Shaping a minibinder against 3-deoxy-manno-octulosonate cytidylyltransferase

A phenylalanine on a surface loop is the landmark of this site on the target, the bacterial enzyme 3-deoxy-manno-octulosonate cytidylyltransferase. The binder is a helical miniprotein of 68 residues. Every structure and every effect on binding described here is computed rather than measured.

Target sequence: MKIVGVIPARFGSTRFPGKPLVNLKGRPLIQWTVEGAKKSKLLSEVIVATDHEGIKAAAEAVGVKVVMTDSDLPTGSDRINAAIKDVACDVVVNIQGDEPLVTGELIDRLAQVFVDDPKMDMATLAHPISAEELQSMNSVKVVVNCRDEALYFSRYPMPYSRMSAQEAGSMDGCLKHIGMYAYSRNFLKQFCEAPPALIEKAESLEQLRALYLGAKIKVIRVKEASVGVDTPEDLARLEKLLSSQGM

Starting binder sequence: SEARKRALLRRLEELKRRVAAARVSPDEREALESHLAELERMKAEGVPDPEEFRVHAELVEVILFMAQ

Predicted structure:
């Protein structure tokens, strides 16, 4: 089984243009993500997919293959699918380029799903949700079956509970989705060729197309999300955090 | 400190001149202008977070460097 990690890294952004090139402790952000991904034991290869020569140069400097992709591709899944067009692989892991502290262990937990079940369509992550996160419409909730396969994703609080406040306070199984994915190569093709589903448009959640197509999505439970960088303010906070840890 | 804030503001004025003179792609132009707008906003607020200011300024410099 050949498992490939792909790191999409676009130059353009509404909130943080040029983000992959911003320095974090003296290194471009993209290099942190690449180095973390290279610590995976299950990935056969790590590829950066970008639309910008500067990002390409930064990634190549740390020894990974770079694929140039069009900047106007409609979704992250379409960018990943384009990046592997000429790559032989059975499984693709979509590694967020803005998670500079990503670990090989986290990536391997997703990849292991397909080692254990080669017929799985898709895998993702979730962690226990806080009460504040449950009520936030920016947080994505996931409900799973007894095999930890996704039943539904929503921005709205779920499941609906008729339990008392005391009983509800003990619901440690409520899950917040982490938007990192692995796909079988065959399912990724089917997913990208299918038109967007109405539930996907309604929630603004691309993964709902997979459920609409009848896919199995394994949900791996982790303790917490990796730190992401969405804004220059997030980066400034991460710099302070790393300095306090002697880095 | 007031000396540090003055240095940051001089840096902003130099960056503005370099951006005005730069030959960059449309995407790079958009990025430069976006970061300059944020720096101008922070200047108007009295630079309440100098580290956030540096992040925007450093990215402007990185983009300008690559355009040479």
């Amino acid at each position: 089984m050949k498992i490939v990690g792909v790191i999409p890294a676009r130059f353009g952004s509404t909130r943080f243009p040029g983000k992959p090139l911003v320095n974090l402790k003296g290194r471009p952000l993209i290099q942190w993500t690449v180095e973390g991904a290279k610590k995976s034991k299950l990935l056969s290869e790590v590829i950066v997919a970008t639309d910008h020569e500067g990002i390409k140069a930064a990634a190549e400097a740390v020894g990974v293959k770079v694929v140039m992709t069009d900047s106007d591709l409609p979704t992250g899944s379409d960018r990943i699918n384009a990046a592997i067009k000429d790559v032989a692989c059975d499984v693709v892991v979509n590694i967020q380029g803005d998670e500079p502290l990503v670990t090989g262990e986290l990536i391997d937990r997703l990849a292991q799903v397909f080692v254990d079940d080669p017929k799985m369509d898709m895998a993702t992550l979730a962690h226990p949700i806080s009460a504040e996160e449950l009520q936030s419409m920016n947080s994505v909730k996931v409900v799973v079956n007894c095999r930890d396969e996704a039943l539904y994703f929503s921005r709205y609080p779920m499941p609906y509970s008729r339990m008392s406040a005391q009983e509800a306070g003990s619901m440690d199984g409520c899950l917040k989705h982490i938007g990192m994915y692995a796909y079988s190569r065959n399912f990724l093709k089917q997913f990208c060729e299918a038109p967007p589903a109405l539930i996907e448009k309604a929630e603004s959640l691309e993964q709902l197309r997979a459920l609409y197509l009848g896919a199995k999505i394994k949900v791996i439970r982790v303790k917490e999300a990796s730190v992401g960088v969405d804004t220059p303010e997030d980066l400034a906070r991460l710099e302070k955090l790393l300095s306090s840890q002697g880095m | 400190s007031e000396a540090r804030k003055r240095a940051l503001l001089r840096r902003l004025e130099e960056l503005k001149r370099r951006v005005a003179a730069a030959r960059v792609s449309p995407d790079e132009r958009e990025a430069l202008e976006s970061h300059l707008a944020e720096l101008e906003r922070m200047k108007a607020e009295g630079v309440p977070d100098p580290e956030e200011f540096r992040v925007h300024a450093e990215l402007v410099e990185v983009i300008l460097f690559m355009a040479q």

At the start, the binder's second helix lies against target Phe11, Phe16, Pro17 and His52. Its third helix runs from target Pro232, Glu233 and Leu235 across to Leu21 and Gly54. Each mutant is made from the best design so far, called the working design, and is compared with it. All mutations are in the binder.

Problem 1. In predicted binding, is the Leu59→Thr mutant an improvement or a regression over the starting design?

Solution. An improvement. Leu59, in the third helix, rests against target Phe16, Gly18, Leu21 and Val22, whereas the smaller, more polar threonine touches only Phe16. Elsewhere, binder Val55 gains a contact with Phe16, binder Asp27 leaves target Phe11, and binder Asp49 comes near the like-charged target Glu233. These shifts do not readily explain the gain. Thr59 enters the working design.

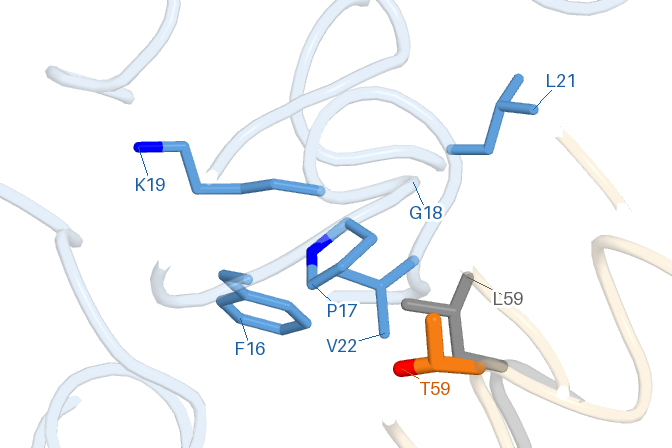
Leu59→Thr, with the old side chain in gray, the new one in orange, and target residues including Phe16, Leu21 and Val22 in blue. The close-ups each come from a single predicted structure, whose polar contacts are dashed; the text goes by what most predictions agree on, which may be fewer bonds.

Problem 2. Is Met66→Tyr bad news for predicted binding?

Solution. No, it is very good news. Near the end of the third helix, Met66 touches target Leu21 and Gly54. Tyrosine keeps both and extends to target Ala58, while binder Asp27 regains target Phe11 and binder Glu28 settles against target His52. Glycine and alanine leave a shallow surface on a helix, which a broad ring plausibly covers better than a thin, flexible chain. Tyr66 is carried forward.

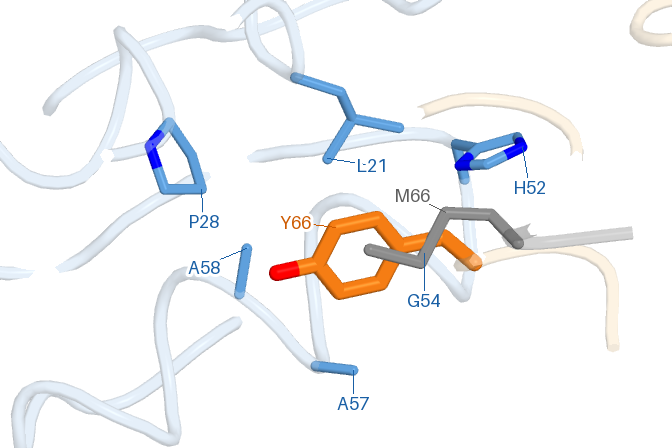
Met66→Tyr beside target Leu21, Gly54, Ala57 and Ala58.

Problem 3. Do Pro26→Glu, His35→Tyr and Tyr66→Phe together make this a better binder in the model?

Solution. No, a much worse one. Position 26 has no lasting contact with the target in either form. Tyr35, like the histidine, lies against target Phe16 and Pro17 and hydrogen-bonds to the Pro17 backbone. Phe66, lacking the hydroxyl, keeps target Leu21 and Gly54 but loses Ala58, and binder Thr59 comes away from Phe16. The lost packing may matter, but no single mutation can be blamed. The working design stands.

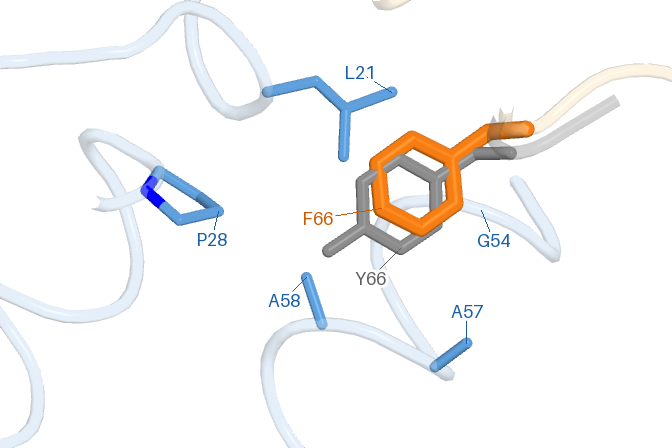
Tyr66→Phe with target Leu21, Gly54 and Ala58.

Problem 4. Is the Val55→Ile mutant a predicted improvement or a regression over the working design?

Solution. Neither; it performs on par. Both side chains sit in the third helix against target Pro232, Leu235 and Ala236. This nonpolar patch seems to have room for an extra carbon without rewarding it. Val55 stays.

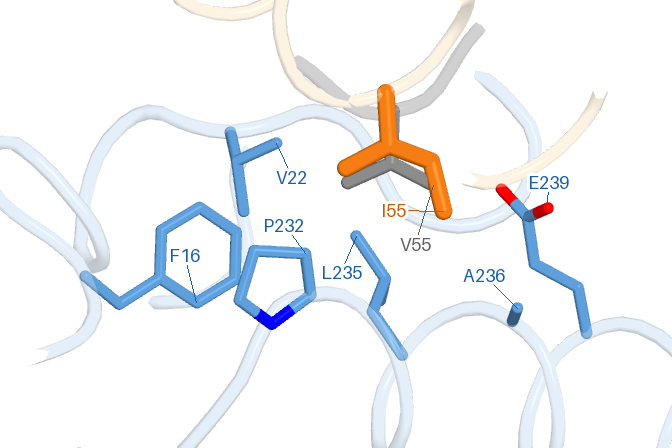
Val55→Ile facing target Pro232, Leu235 and Ala236.

Problem 5. Is Val55→Arg bad news for modelled binding?

Solution. Yes, very bad news. Valine fits against target Pro232, Leu235 and Ala236, but with arginine the binder cannot be placed reliably on the target, so there are no new contacts to read. A long, charged side chain probably suits this patch poorly, since burying a charge means stripping away its water. The mutant is set aside.

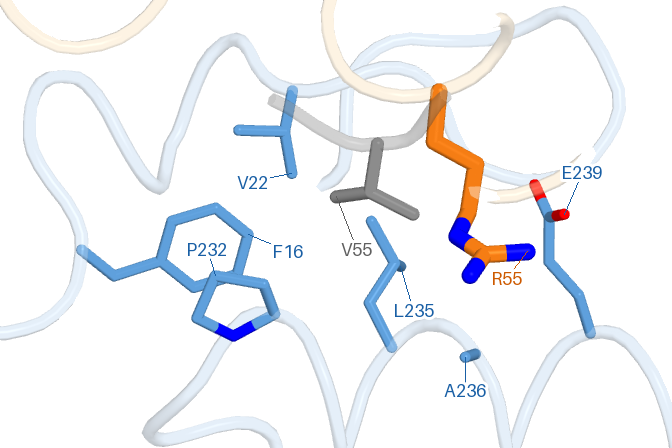
Val55→Arg with target Pro232, Leu235, Ala236 and Glu239.

Problem 6. Is Glu28→Gln expected to make this a better binder?

Solution. No, a far worse one. Glu28, in the second helix, lies against target Phe11 and His52 and forms a hydrogen bond with the histidine. With glutamine, no dependable binding arrangement emerges. The two side chains are nearly the same size, which suggests that the carboxylate itself matters, through its charge or its strength as a hydrogen-bond acceptor. Glu28 is retained.

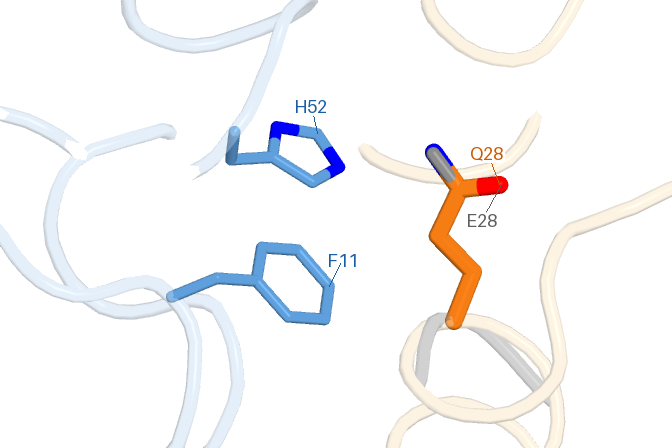
Glu28→Gln, laid onto the earlier design's pose, beside target Phe11 and His52.

Problem 7. In predicted binding, is the mutant with Asp27→Glu, Ser34→Lys and Thr59→Leu an improvement or a regression?

Solution. A large regression. Glu27 keeps the contact with target Phe11 and adds a hydrogen bond to the target Gly12 backbone, but approaches the negative charge of target Asp51. Lys34 rests on target Pro17, which serine only grazes, and Leu59 reaches beyond target Phe16 to Gly18 and Val22. Binder Arg54 loses its salt bridge with target Glu239. The charge effects may outweigh the added contacts, though the mutations cannot be separated. None is kept.

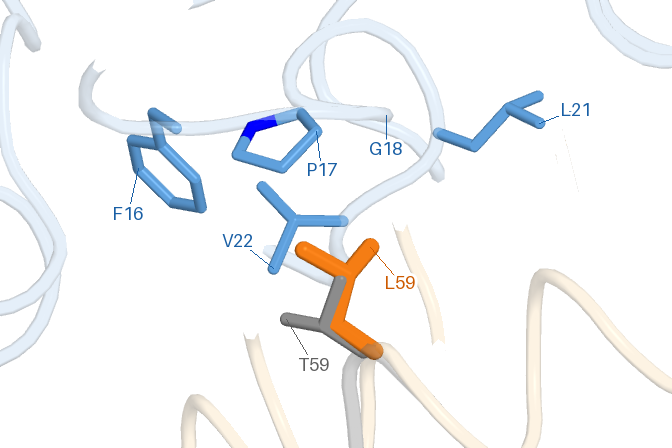
Thr59→Leu among target Phe16, Gly18 and Val22.

Problem 8. Are Glu51→Gln and Glu52→Asp bad news for predicted binding?

Solution. Yes, they are. These glutamates, early in the third helix, only brush target Ala236 and Pro232, respectively. Gln51 makes fuller contact with Ala236 and target Lys240, while Asp52 puts its charge near target Glu233. Removing an acid near a lysine and placing one near a glutamate could each be costly. The working design is unchanged.

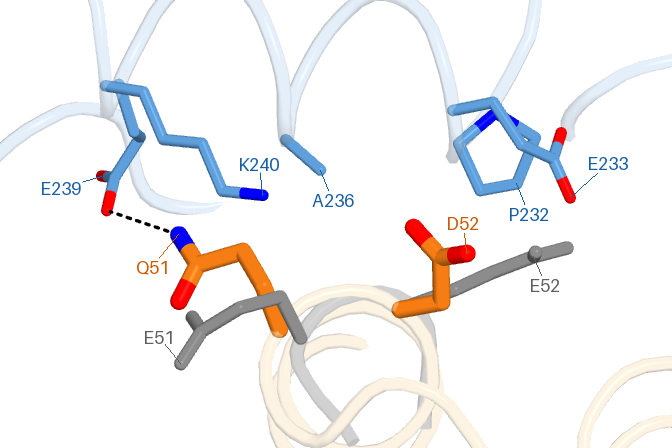
Glu51→Gln and Glu52→Asp opposite target Glu233, Ala236 and Lys240.

Problem 9. Does Val62→Ser make this a better binder in the model?

Solution. No, it is about the same. Val62, in the third helix, touches target Leu21. Serine keeps that contact and hydrogen-bonds to the Leu21 backbone, while binder Glu58 ends up near the like-charged target Glu239. The new bond may merely offset that repulsion and the smaller nonpolar surface. Val62 stays.

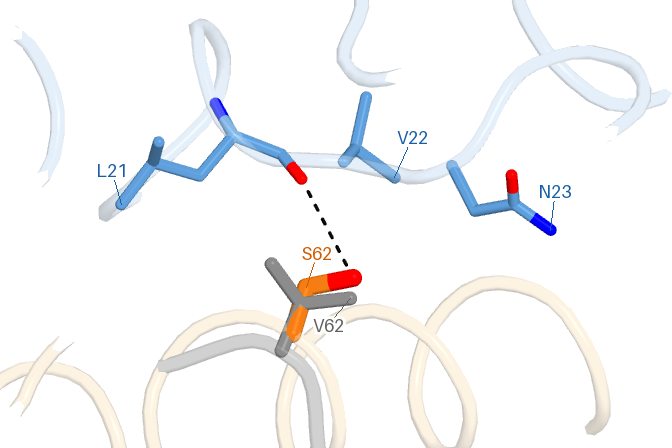
Val62→Ser next to target Leu21, Val22 and Asn23.

Problem 10. Is the Glu28→Pro mutant a computed improvement or a regression?

Solution. A severe regression. The model no longer settles on a position for the binder. Proline cannot reproduce the glutamate's hydrogen bond to target His52, is unlikely to match its reach along target Phe11, and may also disturb the helix. As with glutamine, losing the carboxylate is a likely cause. Glu28 remains.

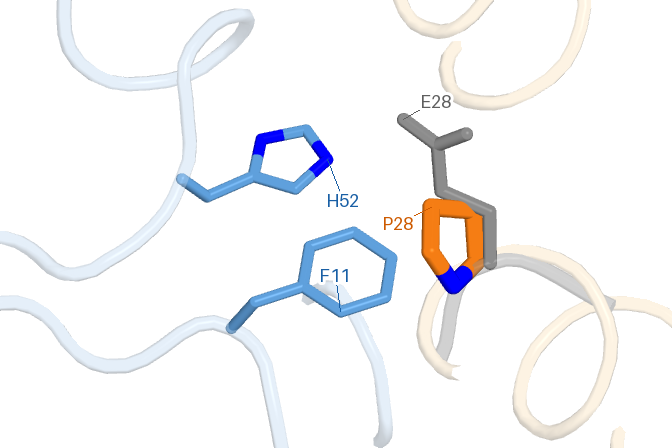
Glu28→Pro, superimposed on the earlier design's pose, with target Phe11 and His52.

Problem 11. Is Arg54→Thr bad news for predicted binding?

Solution. No, neither good nor bad. Arg54, in the third helix, forms a salt bridge with target Glu239, whereas threonine makes no persistent contact. Binder Ala31 and His35 also lose their packing against target Pro17. The bridge seems dispensable, perhaps because water competes well for charges at the edge of an interface. The working design keeps Arg54.

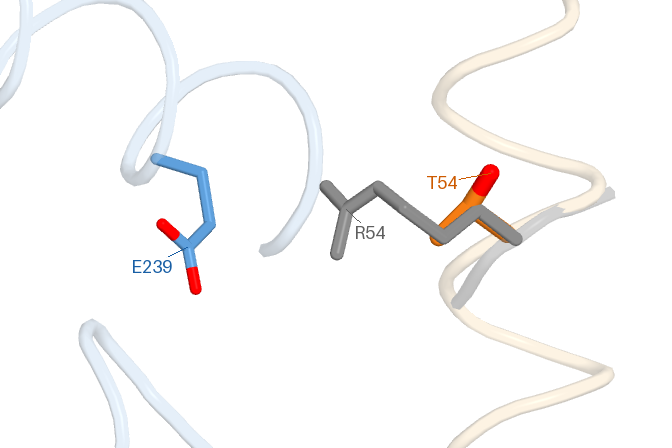
Arg54→Thr across from target Glu239.

Problem 12. Are His35→Lys and Tyr66→Gln expected to make this a better binder?

Solution. No, a much worse one. His35 covers target Phe16 and Pro17 and bonds to the Pro17 backbone, while Tyr66 covers target Leu21, Gly54 and Ala58. With both rings replaced by flexible polar chains, the binder's placement is too uncertain to interpret. Poorer packing on these nonpolar surfaces is a reasonable guess, but each mutation's share is unknown. Both are dropped.

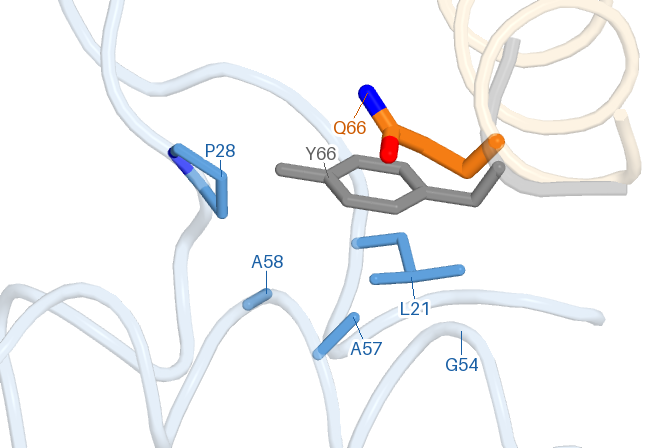
Tyr66→Gln, laid onto the earlier design's pose, near target Leu21, Gly54 and Ala58.

Problem 13. In modelled binding, is the mutant with Asp27→Glu and His35→Tyr an improvement or a regression?

Solution. A regression. Glu27 touches target Phe11 as aspartate does. Tyr35 keeps the packing and backbone hydrogen bond at target Pro17 but loses target Phe16. Binder Thr59 also leaves Phe16, and both it and binder Val62 now touch target Val22. Uncovering Phe16 may be the cost, although neither mutation is tested alone. The working design stands.

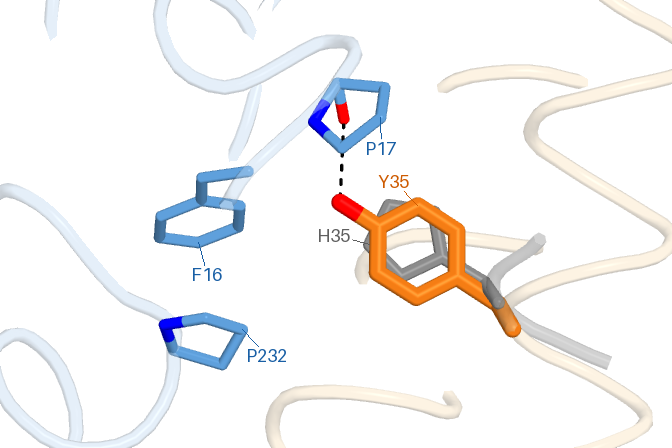
His35→Tyr with target Phe16, Pro17 and Pro232.

Problem 14. Are Arg4→Tyr, Thr59→Gln and Val62→Ser bad news for predicted binding?

Solution. Yes, they are bad news. Position 4, in the first helix, makes no regular contact before or after. Gln59 keeps target Phe16, adds Val22, and hydrogen-bonds to the target backbone at Pro17, Gly18 and Val22. Ser62 trades packing against target Leu21 for a backbone hydrogen bond, and binder Glu58 bonds to target Asn23. The contacts do not explain the decline, though new hydrogen bonds need not repay the cost of taking polar groups out of water. The mutant is set aside.

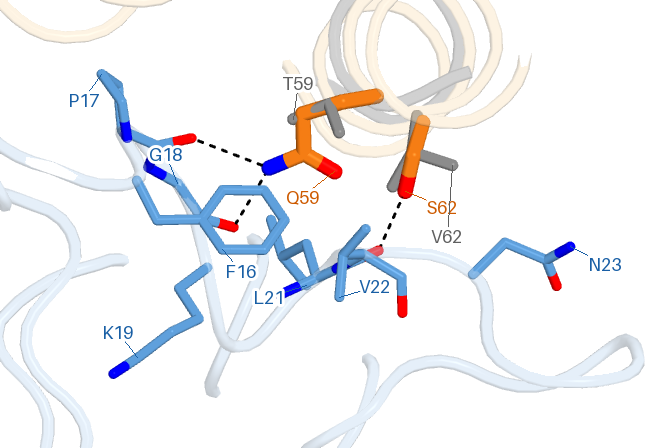
Thr59→Gln and Val62→Ser along the target stretch from Phe16 to Asn23.

Problem 15. Do Ser34→His and Glu52→Val make this a better binder in the model?

Solution. Yes, they do. In the second helix, His34 lies against target Pro17, which serine hardly reaches. In the third, Val52 rests on target Glu233, replacing a glutamate that only skims target Pro232. A ring against proline and the removal of an acid near Glu233 are both plausible benefits, and either or both may be responsible. The pair joins the working design.

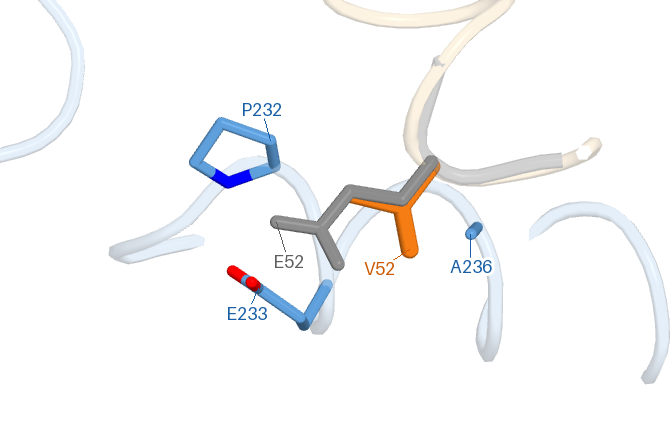
Glu52→Val beside target Pro232, Glu233 and Ala236.

Problem 16. Is the mutant with Glu51→Asp, Thr59→Leu and Val62→Ser a predicted improvement or a regression?

Solution. An improvement. Where Glu51 only brushes target Ala236, binder Asp51 forms a salt bridge with target Lys240. Leu59 extends from target Phe16 to Gly18, Leu21 and Val22, and Ser62 adds a backbone hydrogen bond to its contact with Leu21. Binder Glu58 touches and bonds to target Asn23, though it nears target Glu239, and binder Val55 leaves Phe16.

Leucine fares worse than threonine in Problem 1 and Ser62 alone is neutral, so it is tempting to credit the salt bridge. The surroundings have changed, however, and the mutations may work jointly. All three are carried forward.

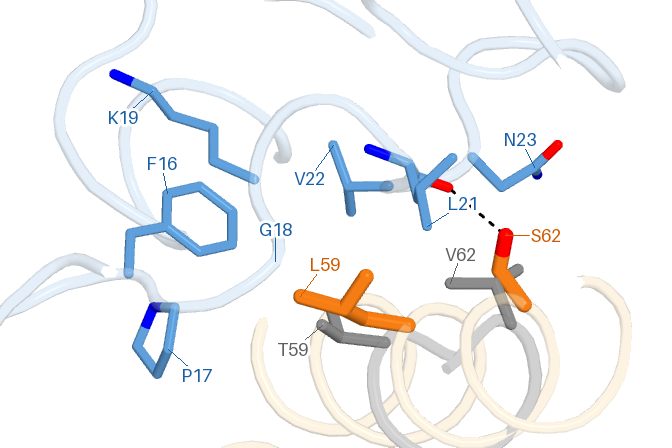
Thr59→Leu and Val62→Ser with target Phe16, Gly18, Leu21, Val22 and Asn23.

Problem 17. Are Leu59→Tyr and Ser62→Tyr bad news for computed binding?

Solution. Yes, very bad news. Leu59 and Ser62 fit closely against the target between Phe16 and Val22, with the serine bonded to the Leu21 backbone. The mutant yields no trustworthy bound structure. Two bulky rings probably overfill this space, though either alone might be enough. Neither is kept.

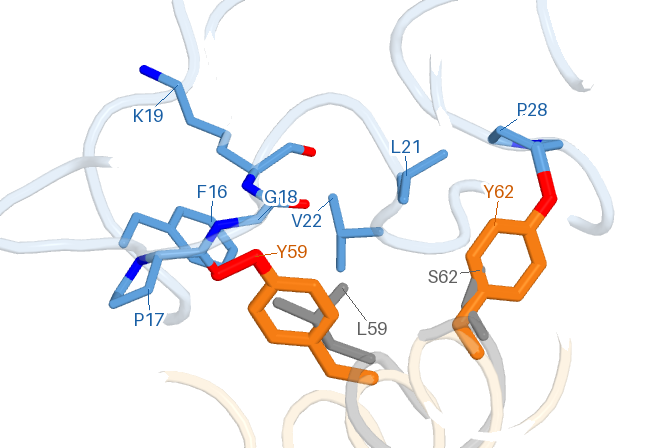
Leu59→Tyr and Ser62→Tyr with target Phe16, Leu21, Val22 and Pro28.

Problem 18. Are Asp27→Glu and Glu58→Asp expected to make this a better binder?

Solution. No, it is essentially no different. Glu27 still touches target Phe11, but the longer chain comes near target Asp51. The shorter Asp58 stays against target Asn23, giving up its hydrogen bond there while escaping the like charge of target Glu239. Small gains and losses may cancel. The working design is unchanged.

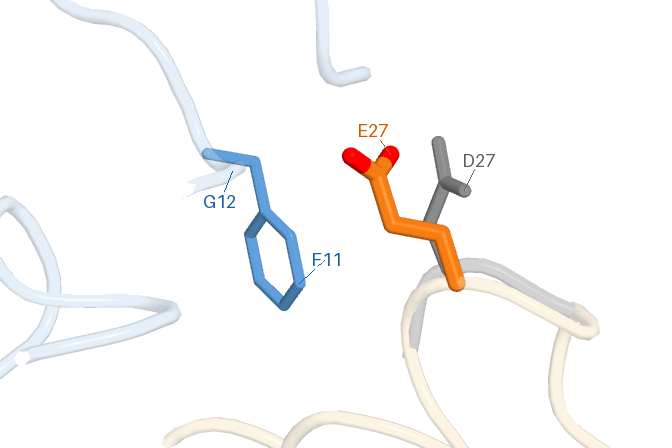
Asp27→Glu beside target Phe11 and Gly12.

The best design overall is the mutant from Problem 16. It differs from the start by Ser34→His, Glu51→Asp, Glu52→Val, Val62→Ser and Met66→Tyr, with position 59 back at leucine. It is predicted to bind far better than the start, and its interface is modelled with confidence.

Final binder sequence: SEARKRALLRRLEELKRRVAAARVSPDEREALEHHLAELERMKAEGVPDPDVFRVHAELVESILFYAQ

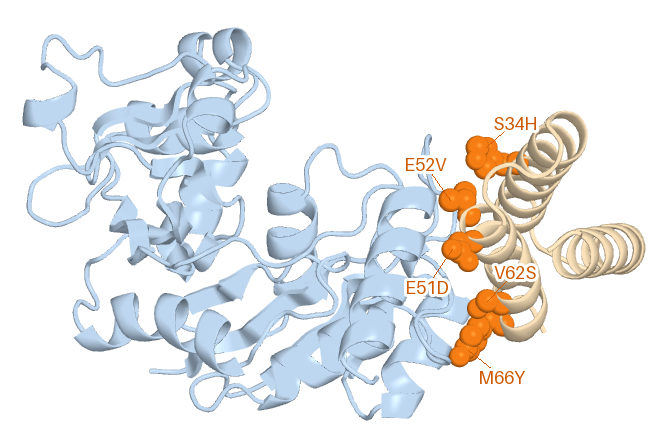
The whole final complex, with the target in pale blue, the binder in pale orange, and the side chains that differ from the start as orange spheres.

The predictions favor a binder that covers this target's nonpolar patches with side chains of matching size. The clearest preferences are tyrosine at 66, over target Leu21, Gly54 and Ala58; glutamate at 28, against target Phe11 and His52; and valine or isoleucine at 55, against target Pro232, Leu235 and Ala236. Position 59 takes threonine or leucine against target Phe16, depending on context, and position 62 takes valine or serine against target Leu21. With support only from combined mutations, the predictions also favor histidines at 34 and 35 around target Pro17, aspartate at 51 facing target Lys240, and valine at 52 beside target Glu233. The salt bridge from binder Arg54 appears optional.

The predictions argue against arginine at 55, glutamine or proline at 28, tyrosines at both 59 and 62, and flexible polar chains replacing both rings at 35 and 66. They also caution against judging a mutant by its added contacts, since extra hydrogen bonds at this site do not reliably improve modelled binding.